The target is the Ohr family peroxiredoxin of Enterococcus faecium.

Target sequence: IDRPGIHSEGTNPEQLFAAGYASCFNGAVQHMLEENNIESDSEVKARVSLFQLEDGGYRIGVVLEVSLPGLEKDQAEKIAEEAHAFCPYSKATRGNIDVEVTIVE

Starting minibinder sequence: MKFVKVIRYDEGKYRTAFLFVVRDRKGNPRYVVFVFSYEEDEDGNVTYEVNVRVARELDESILEKL

Here is the predicted structure of the unmutated complex.
Amino acid sequence: IDRPGIHSEGTNPEQLFAAGYASCFNGAVQHMLEENNIESDSEVKARVSLFQLEDGGYRIGVVLEVSLPGLEKDQAEKIAEEAHAFCPYSKATRGNIDVEVTIVE
Amino acid sequence: MKFVKVIRYDEGKYRTAFLFVVRDRKGNPRYVVFVFSYEEDEDGNVTYEVNVRVARELDESILEKL
């Protein structure tokens, strides 16, 4: 079965980073929901961009879009903030690369 | 672990989805869907996107993501 040339099984490190971060962050979100006695589905989309530096090197940027159906926006934002503090990928990247976390409806 | 893989080609773009079934410590099922996609801007820059959804029920909304 043919696969897309730029997706899932290729040699694209940014896609692998996105999968790991989205997965880890979603787990952190579910953990925070459980700690707050909330039951909700959760979606996390990680968008990873690659930027070239002036010295020819590279850096990445990350946007995490979080959807929590059934939660009000301010409640969802609190959960996402707690998840961002808890998530190992967030701890690993803090202070080094730009990571934006937003609630989407 | 068992999973379902779906590949779609729509409007010139590929989208690949995986559905996994896992269980928490209490034995309750969780349905995890990964959707791999991409966006290309008008300058040809590509942003890679992975959407991960965790659901408590396997319903039509989950199936639509496959």
């Amino acid at each position: 079965i043919d696969r897309p040339g730029i997706h899932s099984e290729g040699t694209n490190p940014e896609q692998l980073f996105a999968a790991g971060y989205a997965s880890c962050f979603n787990g952190a979100v579910q953990h925070m929901l459980e700690e707050n006695n909330i039951e909700s589905d959760s979606e996390v989309k990680a968008r990873v961009s690659l930027f070239q530096l002036e010295d020819g090197g590279y850096r990445i940027g990350v946007v995490l879009e979080v959807s929590l159906p059934g939660l009000e926006k301010d409640q969802a934002e609190k959960i996402a903030e707690e998840a961002h503090a808890f998530c190992p990928y967030s701890k690993a990247t803090r202070g080094n690369i730009d990571v934006e976390v937003t609630i989407v409806e | 672990m068992k999973f379902v893989k779906v590949i779609r080609y729509d409007e010139g773009k590929y989208r690949t989805a995986f559905l996994f079934v896992v269980r928490d410590r209490k034995g309750n099922p969780r349905y995890v869907v990964f959707v791999f996609s991409y966006e290309e801007d008008e300058d040809g820059n590509v942003t890679y996107e992975v959407n991960v959804r965790v659901a408590r029920e396997l319903d039509e909304s989950i199936l639509e993501k496959l």

All structures and outcomes here are computed predictions, not measurements.

## Mutant 1

The change is p.Asn51Thr, on binder strand 4, where Asn51 rests against target Lys45. Predicted binding is stronger, and this becomes the template. Thr51 touches both Lys45 and Glu43 of the target, and its β-branched shape probably steadies the strand.

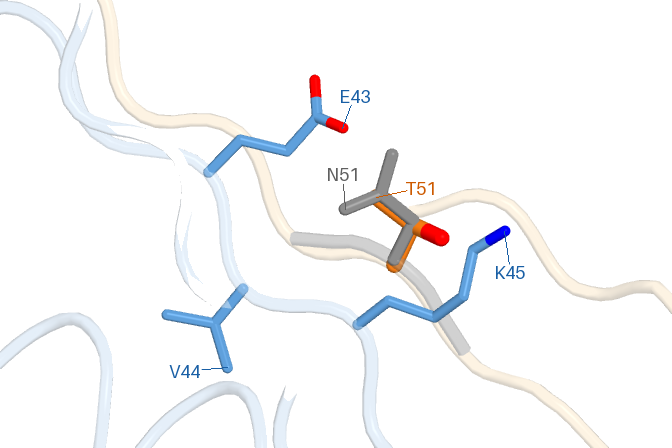
The p.Asn51Thr change by target Glu43, Val44 and Lys45, with the old side chain gray, the new orange and the target blue. Only one of the repeated predictions is pictured each time, with dashes for its possible hydrogen bonds; a bond that most other predictions lack is treated as absent in the text.

## Mutant 2

In p.Tyr14Ala+p.Phe20Trp, both original residues lie on strand 2 without lasting target contact. Predicted binding is reduced, so the template stays. The complex cannot be modelled confidently; the pair may disturb the binder's own fold.

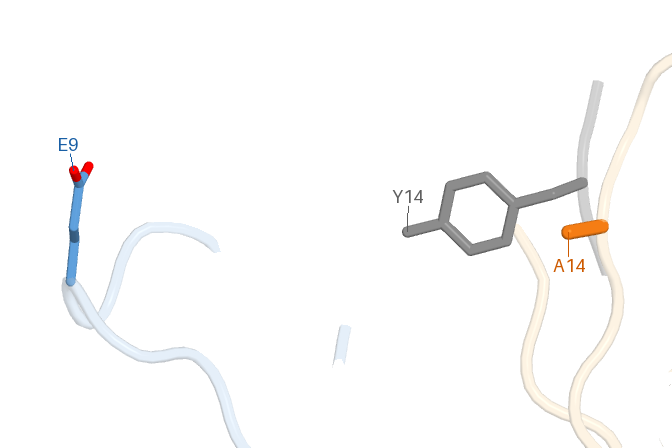
The p.Tyr14Ala change, with target Glu9.

## Mutant 3

Thr47, on strand 4, leans on target Arg47 and is replaced in p.Thr47Ile. The change is predicted to boost binding and is kept. Ile47 has the same partner, but its larger nonpolar surface may cover the arginine's hydrocarbon stem better.

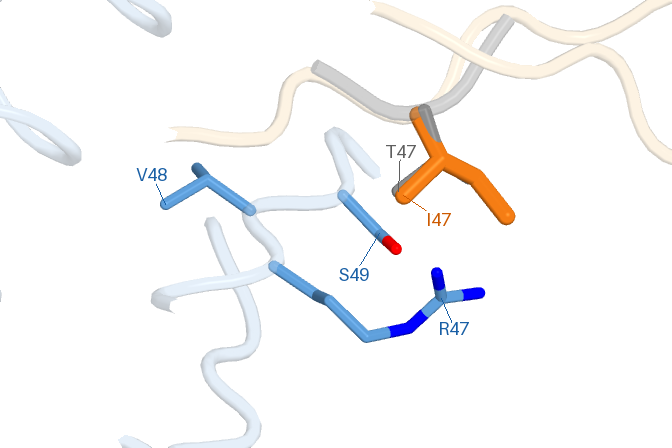
The p.Thr47Ile change by target Arg47, Val48 and Ser49.

## Mutant 4

The p.Val50Ile change alters a strand 4 residue that sits on target Ala18 and Ala19 and pairs its backbone with target Ala46. Predicted binding is much weaker, and valine stays. No reliable binding arrangement emerges, suggesting little room for an extra carbon against the target helix.

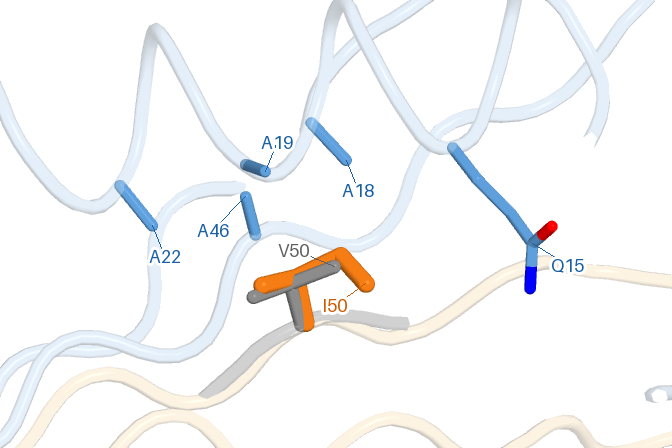
The p.Val50Ile change by target Gln15, Ala18, Ala19, Ala22 and Ala46.

## Mutant 5

Next is p.Ile47Phe+p.Glu49Ile. Both original residues touch target Arg47, Glu49 through a salt bridge, and Glu49 also meets target Lys45. The pair is expected to reduce affinity and is dropped. Phe47 additionally reaches target Ser49, but Ile49 cannot form the bridge, and binder Tyr48 loses its hydrogen bond to target Asn12. Either change could be responsible.

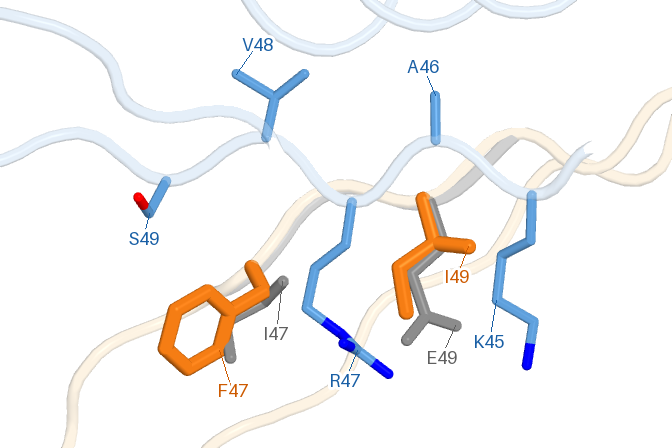
The p.Ile47Phe+p.Glu49Ile changes by target Lys45 through Ser49.

## Mutant 6

In p.Thr51Glu+p.Lys65Leu, both original residues contact target Glu43: Thr51 by packing, and Lys65, on the binder helix, by a salt bridge. Predicted binding is sharply reduced, and the template stands. Glu51 puts a negative charge beside Glu43 just as the lysine's positive charge disappears, so repulsion is a likely cause.

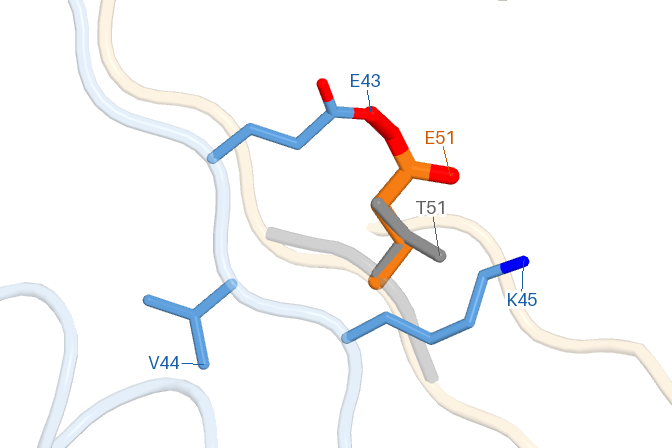
The p.Thr51Glu change by target Glu43, Val44 and Lys45.

## Mutant 7

The changes p.Lys2Arg+p.Ile7Gln affect a loop and strand 1, neither residue holding a target contact. Predicted binding is improved, giving a new template. The replacements also stay clear of the target. Binder Tyr38 picks up target Ile6 while binder Val54 leaves target Gln30, which does not clearly explain the gain.

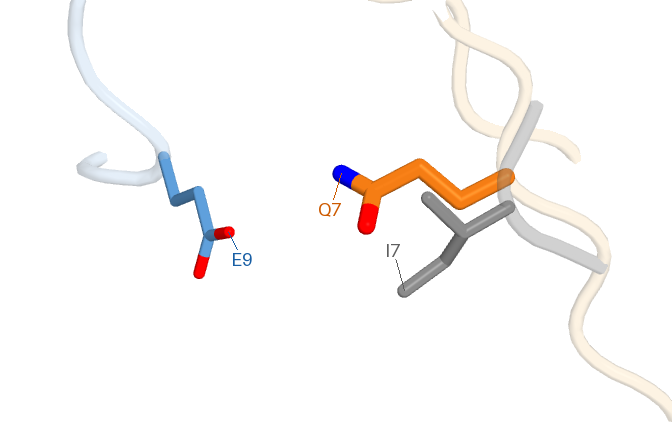
The p.Ile7Gln change, with target Glu9.

## Mutant 8

The single change p.Glu49Val removes the glutamate that touches target Lys45 and bridges to target Arg47. Predicted binding is essentially unchanged, and the template is retained. Val49 still meets Lys45, and binder Glu39 takes over the bridge to Arg47, perhaps compensating.

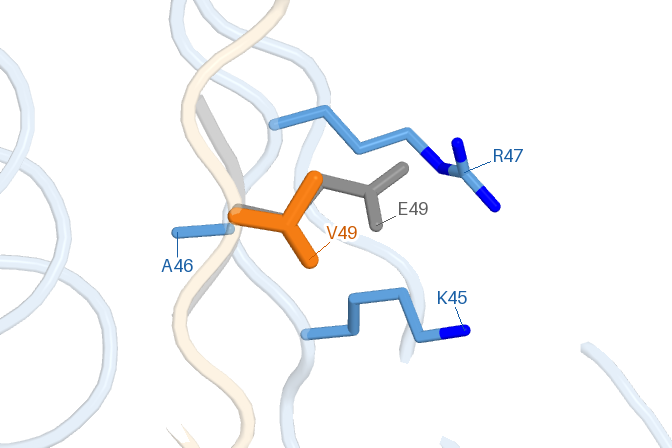
The p.Glu49Val change by target Lys45, Ala46 and Arg47.

## Mutant 9

Here the changes are p.Val50Gln+p.Arg56Val+p.Lys65Thr. On the target, Val50 covers Ala18 and Ala19, loop residue Arg56 touches Glu39 and hydrogen-bonds through backbone to Asp41, and Lys65 bridges to Glu43. The set is predicted to be very harmful and is discarded. The binder's placement becomes uncertain. Glutamine may crowd the alanines, though losing two positive charges near acidic residues could also matter.

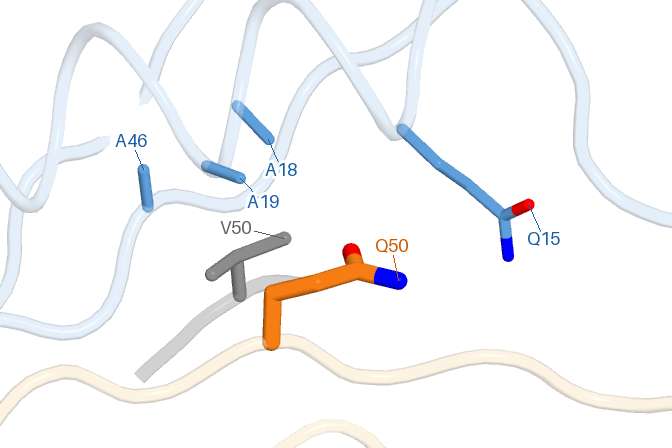
The p.Val50Gln change by target Gln15, Ala18, Ala19 and Ala46.

## Mutant 10

This mutant carries p.Asn28Arg+p.Val54Ile+p.Lys65Leu. Asn28, on strand 3, has no regular partner; Val54 touches target Asn26 and pairs with the backbone of target Ser42; Lys65 bridges to target Glu43. The trio is expected to enhance affinity and enters the template. Arg28 bridges to target Glu39, Ile54 reaches target Gln30, and binder Arg56 gains a bridge to target Asp41. Together these plausibly outweigh the lost lysine bridge. Leu65 is tolerated here, casting more suspicion on Glu51 in mutant 6.

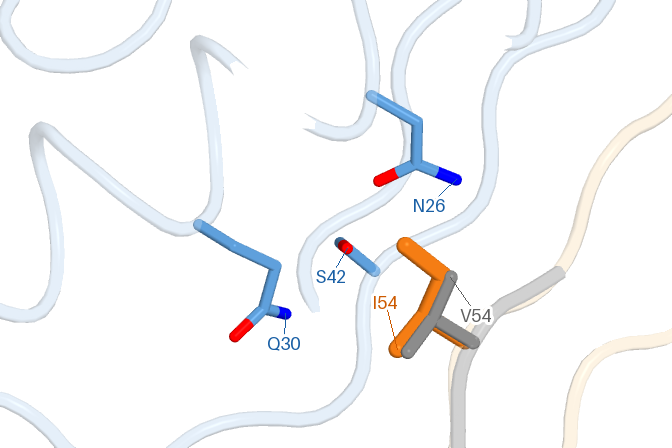
The p.Val54Ile change by target Asn26, Gln30 and Ser42.

## Mutant 11

In p.Thr16Ile+p.Glu49Val, Thr16 on strand 2 only grazes target Glu9, while Glu49 contacts target Lys45 and Arg47. The pair is predicted to be harmless but offers no gain, so it is not kept. Ile16 makes no lasting contact. Val49 stays on Lys45 and gains a backbone hydrogen bond to target Gln15; its former salt bridge again seems dispensable.

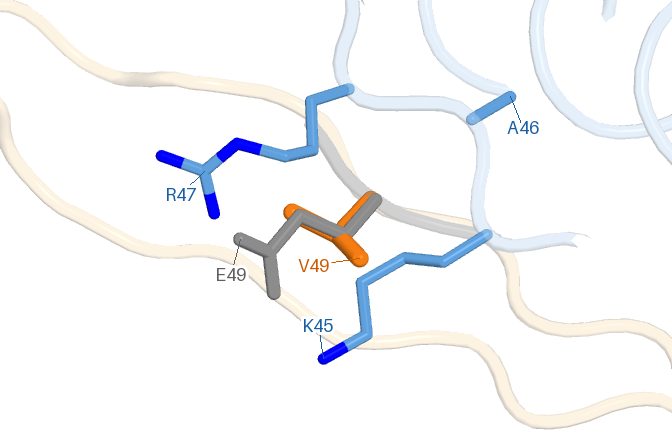
The p.Glu49Val change by target Lys45, Ala46 and Arg47.

## Mutant 12

The pair p.Glu49Val+p.Asp59Thr replaces that same glutamate and a loop aspartate lying near the like-charged target Asp41. Predicted binding is about the same, and the template stays. Thr59 removes the repulsion, but binder Arg53 loses its bridge to Asp41, possibly cancelling any benefit.

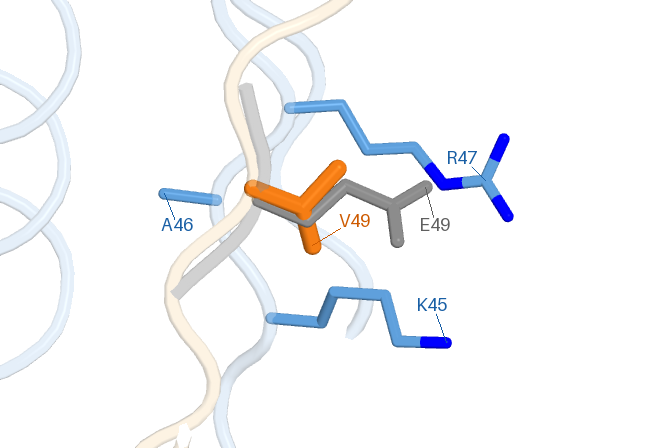
The p.Glu49Val change beside target Lys45, Ala46 and Arg47.

## Mutant 13

In p.Glu49Val+p.Ile62Val, the glutamate facing target Lys45 and Arg47 changes along with a helix residue that has no steady target contact. Predicted binding is stronger, and both changes are carried forward. Val49 touches Lys45, Val62 stays off the target, and binder Tyr38 now packs against and hydrogen-bonds to target Gln15. Since Val49 gave no gain earlier, Val62 may help indirectly, but it is not tested alone.

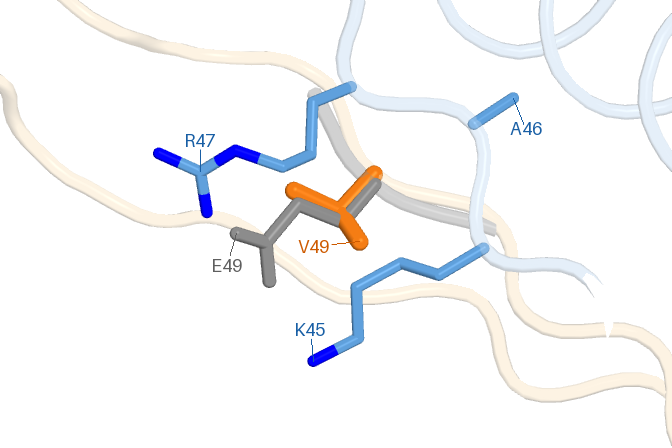
The p.Glu49Val change near target Lys45, Ala46 and Arg47.

## Mutant 14

The changes are p.Val50Ser+p.Arg56Asn. Val50 nestles against target Gln15, Ala18 and Ala19; Arg56 touches target Ser40 and bridges to target Asp41. The pair is predicted to diminish binding and is set aside. Ser50 adds hydrogen bonds to Gln15 and Ala19 but offers less nonpolar surface, and Asn56 keeps only the backbone bond to Asp41. Either loss could account for the decline.

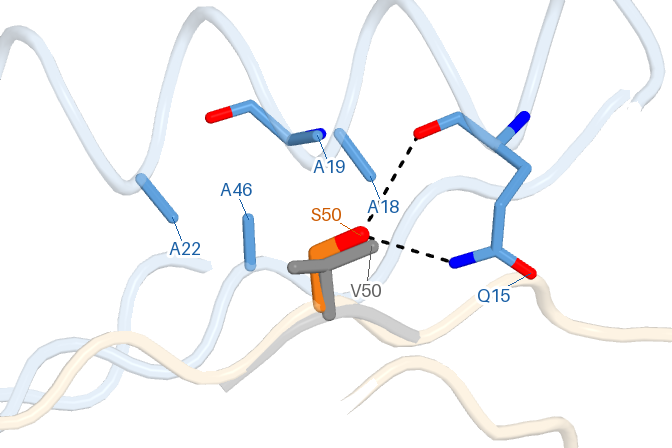
The p.Val50Ser change by target Gln15, Ala18, Ala19, Ala22 and Ala46.

## Mutant 15

In p.Val4Leu+p.Val46Pro, the valines on strands 1 and 4 have no stable target partners. Predicted binding is effectively unchanged, so neither change is adopted. Pro46 forms a backbone hydrogen bond with target Leu50, but binder Ser37 and Tyr38 release target Gln15, perhaps an even trade.

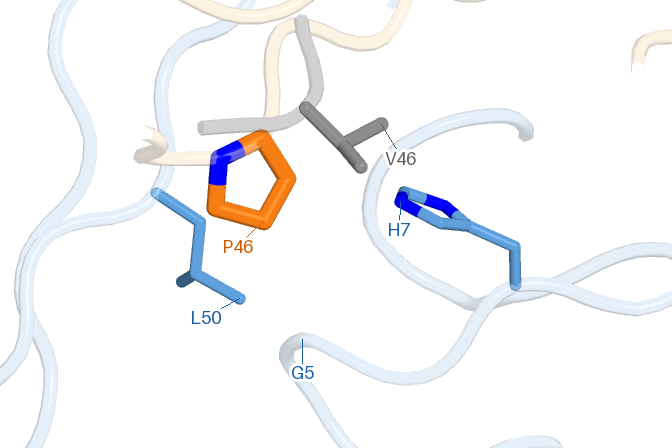
The p.Val46Pro change by target Gly5, His7 and Leu50.

## Mutant 16

The p.Val50Leu change replaces the valine resting on target Gln15, Ala18 and Ala19. Predicted binding is weaker, and the template keeps valine. Leu50 retains those partners, but binder Phe34 and Phe36 lose target Ser23 and Ala19, respectively. The larger side chain probably nudges the binder's sheet away from the target helix.

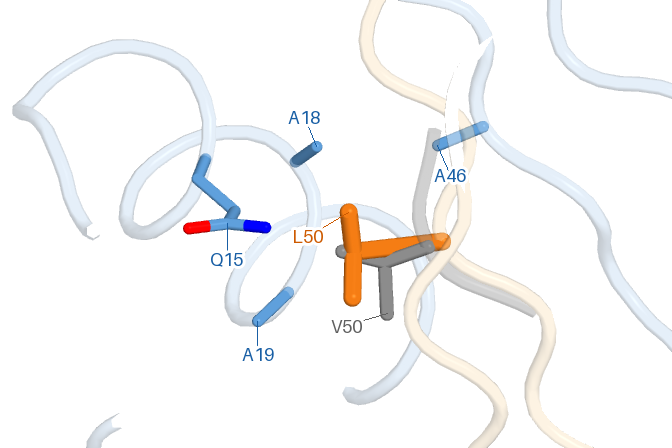
The p.Val50Leu change by target Gln15, Ala18, Ala19 and Ala46.

## Mutant 17

In p.Glu39Gln+p.Arg56Glu, binder Glu39 on strand 3 starts with a salt bridge to target Arg47, and Arg56 with one to target Asp41. The pair is expected to reduce affinity and is not kept. Gln39 still hydrogen-bonds to Arg47, while Glu56 sits near the like-charged target Glu39. Lost bridges and new repulsion may both contribute.

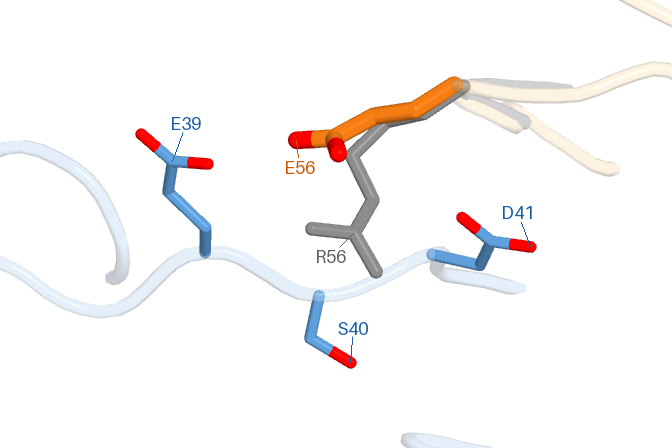
The p.Arg56Glu change by target Glu39, Ser40 and Asp41.

## The resulting design

Mutant 13 is the best overall, with a confidently modelled interface and predicted binding much stronger than at the start. It carries p.Lys2Arg+p.Ile7Gln+p.Asn28Arg+p.Thr47Ile+p.Glu49Val+p.Asn51Thr+p.Val54Ile+p.Ile62Val+p.Lys65Leu.

Final sequence: MRFVKVQRYDEGKYRTAFLFVVRDRKGRPRYVVFVFSYEEDEDGNVIYVVTVRIARELDESVLELL

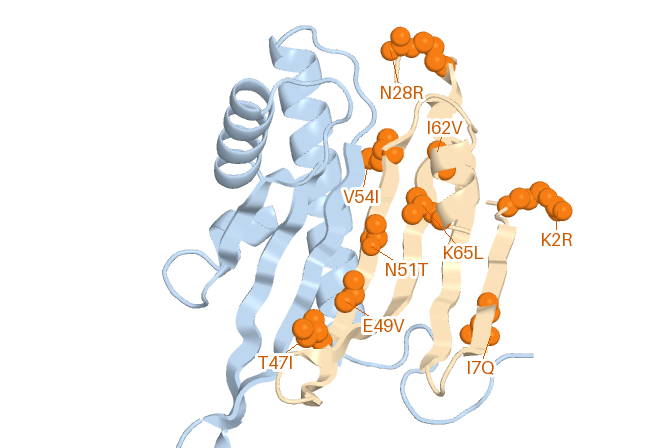
The final complex, with the target pale blue, the binder pale orange and side chains that differ from the start as orange spheres.

## What the predictions favor

The predictions favor a binder strand that extends the target's sheet, with binder Tyr48, Val50, Val52 and Ile54 pairing backbones with target Val48, Ala46, Val44 and Ser42. Their side chains, joined by binder Phe34, Phe36 and Tyr38, cover the helical surface from target Gln15 to Gln30.

Binder position 50 appears to need valine's compact, nonpolar shape: isoleucine and leucine each weaken predicted binding, as do combinations containing serine or glutamine. Isoleucine is favored at 47 and threonine at 51, while 49 accepts valine or glutamate, with binder Glu39 able to pair with target Arg47.

The target's acidic stretch of Glu39, Asp41 and Glu43 is matched by arginines at binder positions 28, 53 and 56. The predictions argue against glutamate at 51 or 56 and against replacing Tyr14 and Phe20 together with alanine and tryptophan, though these cautions all rest on combined changes.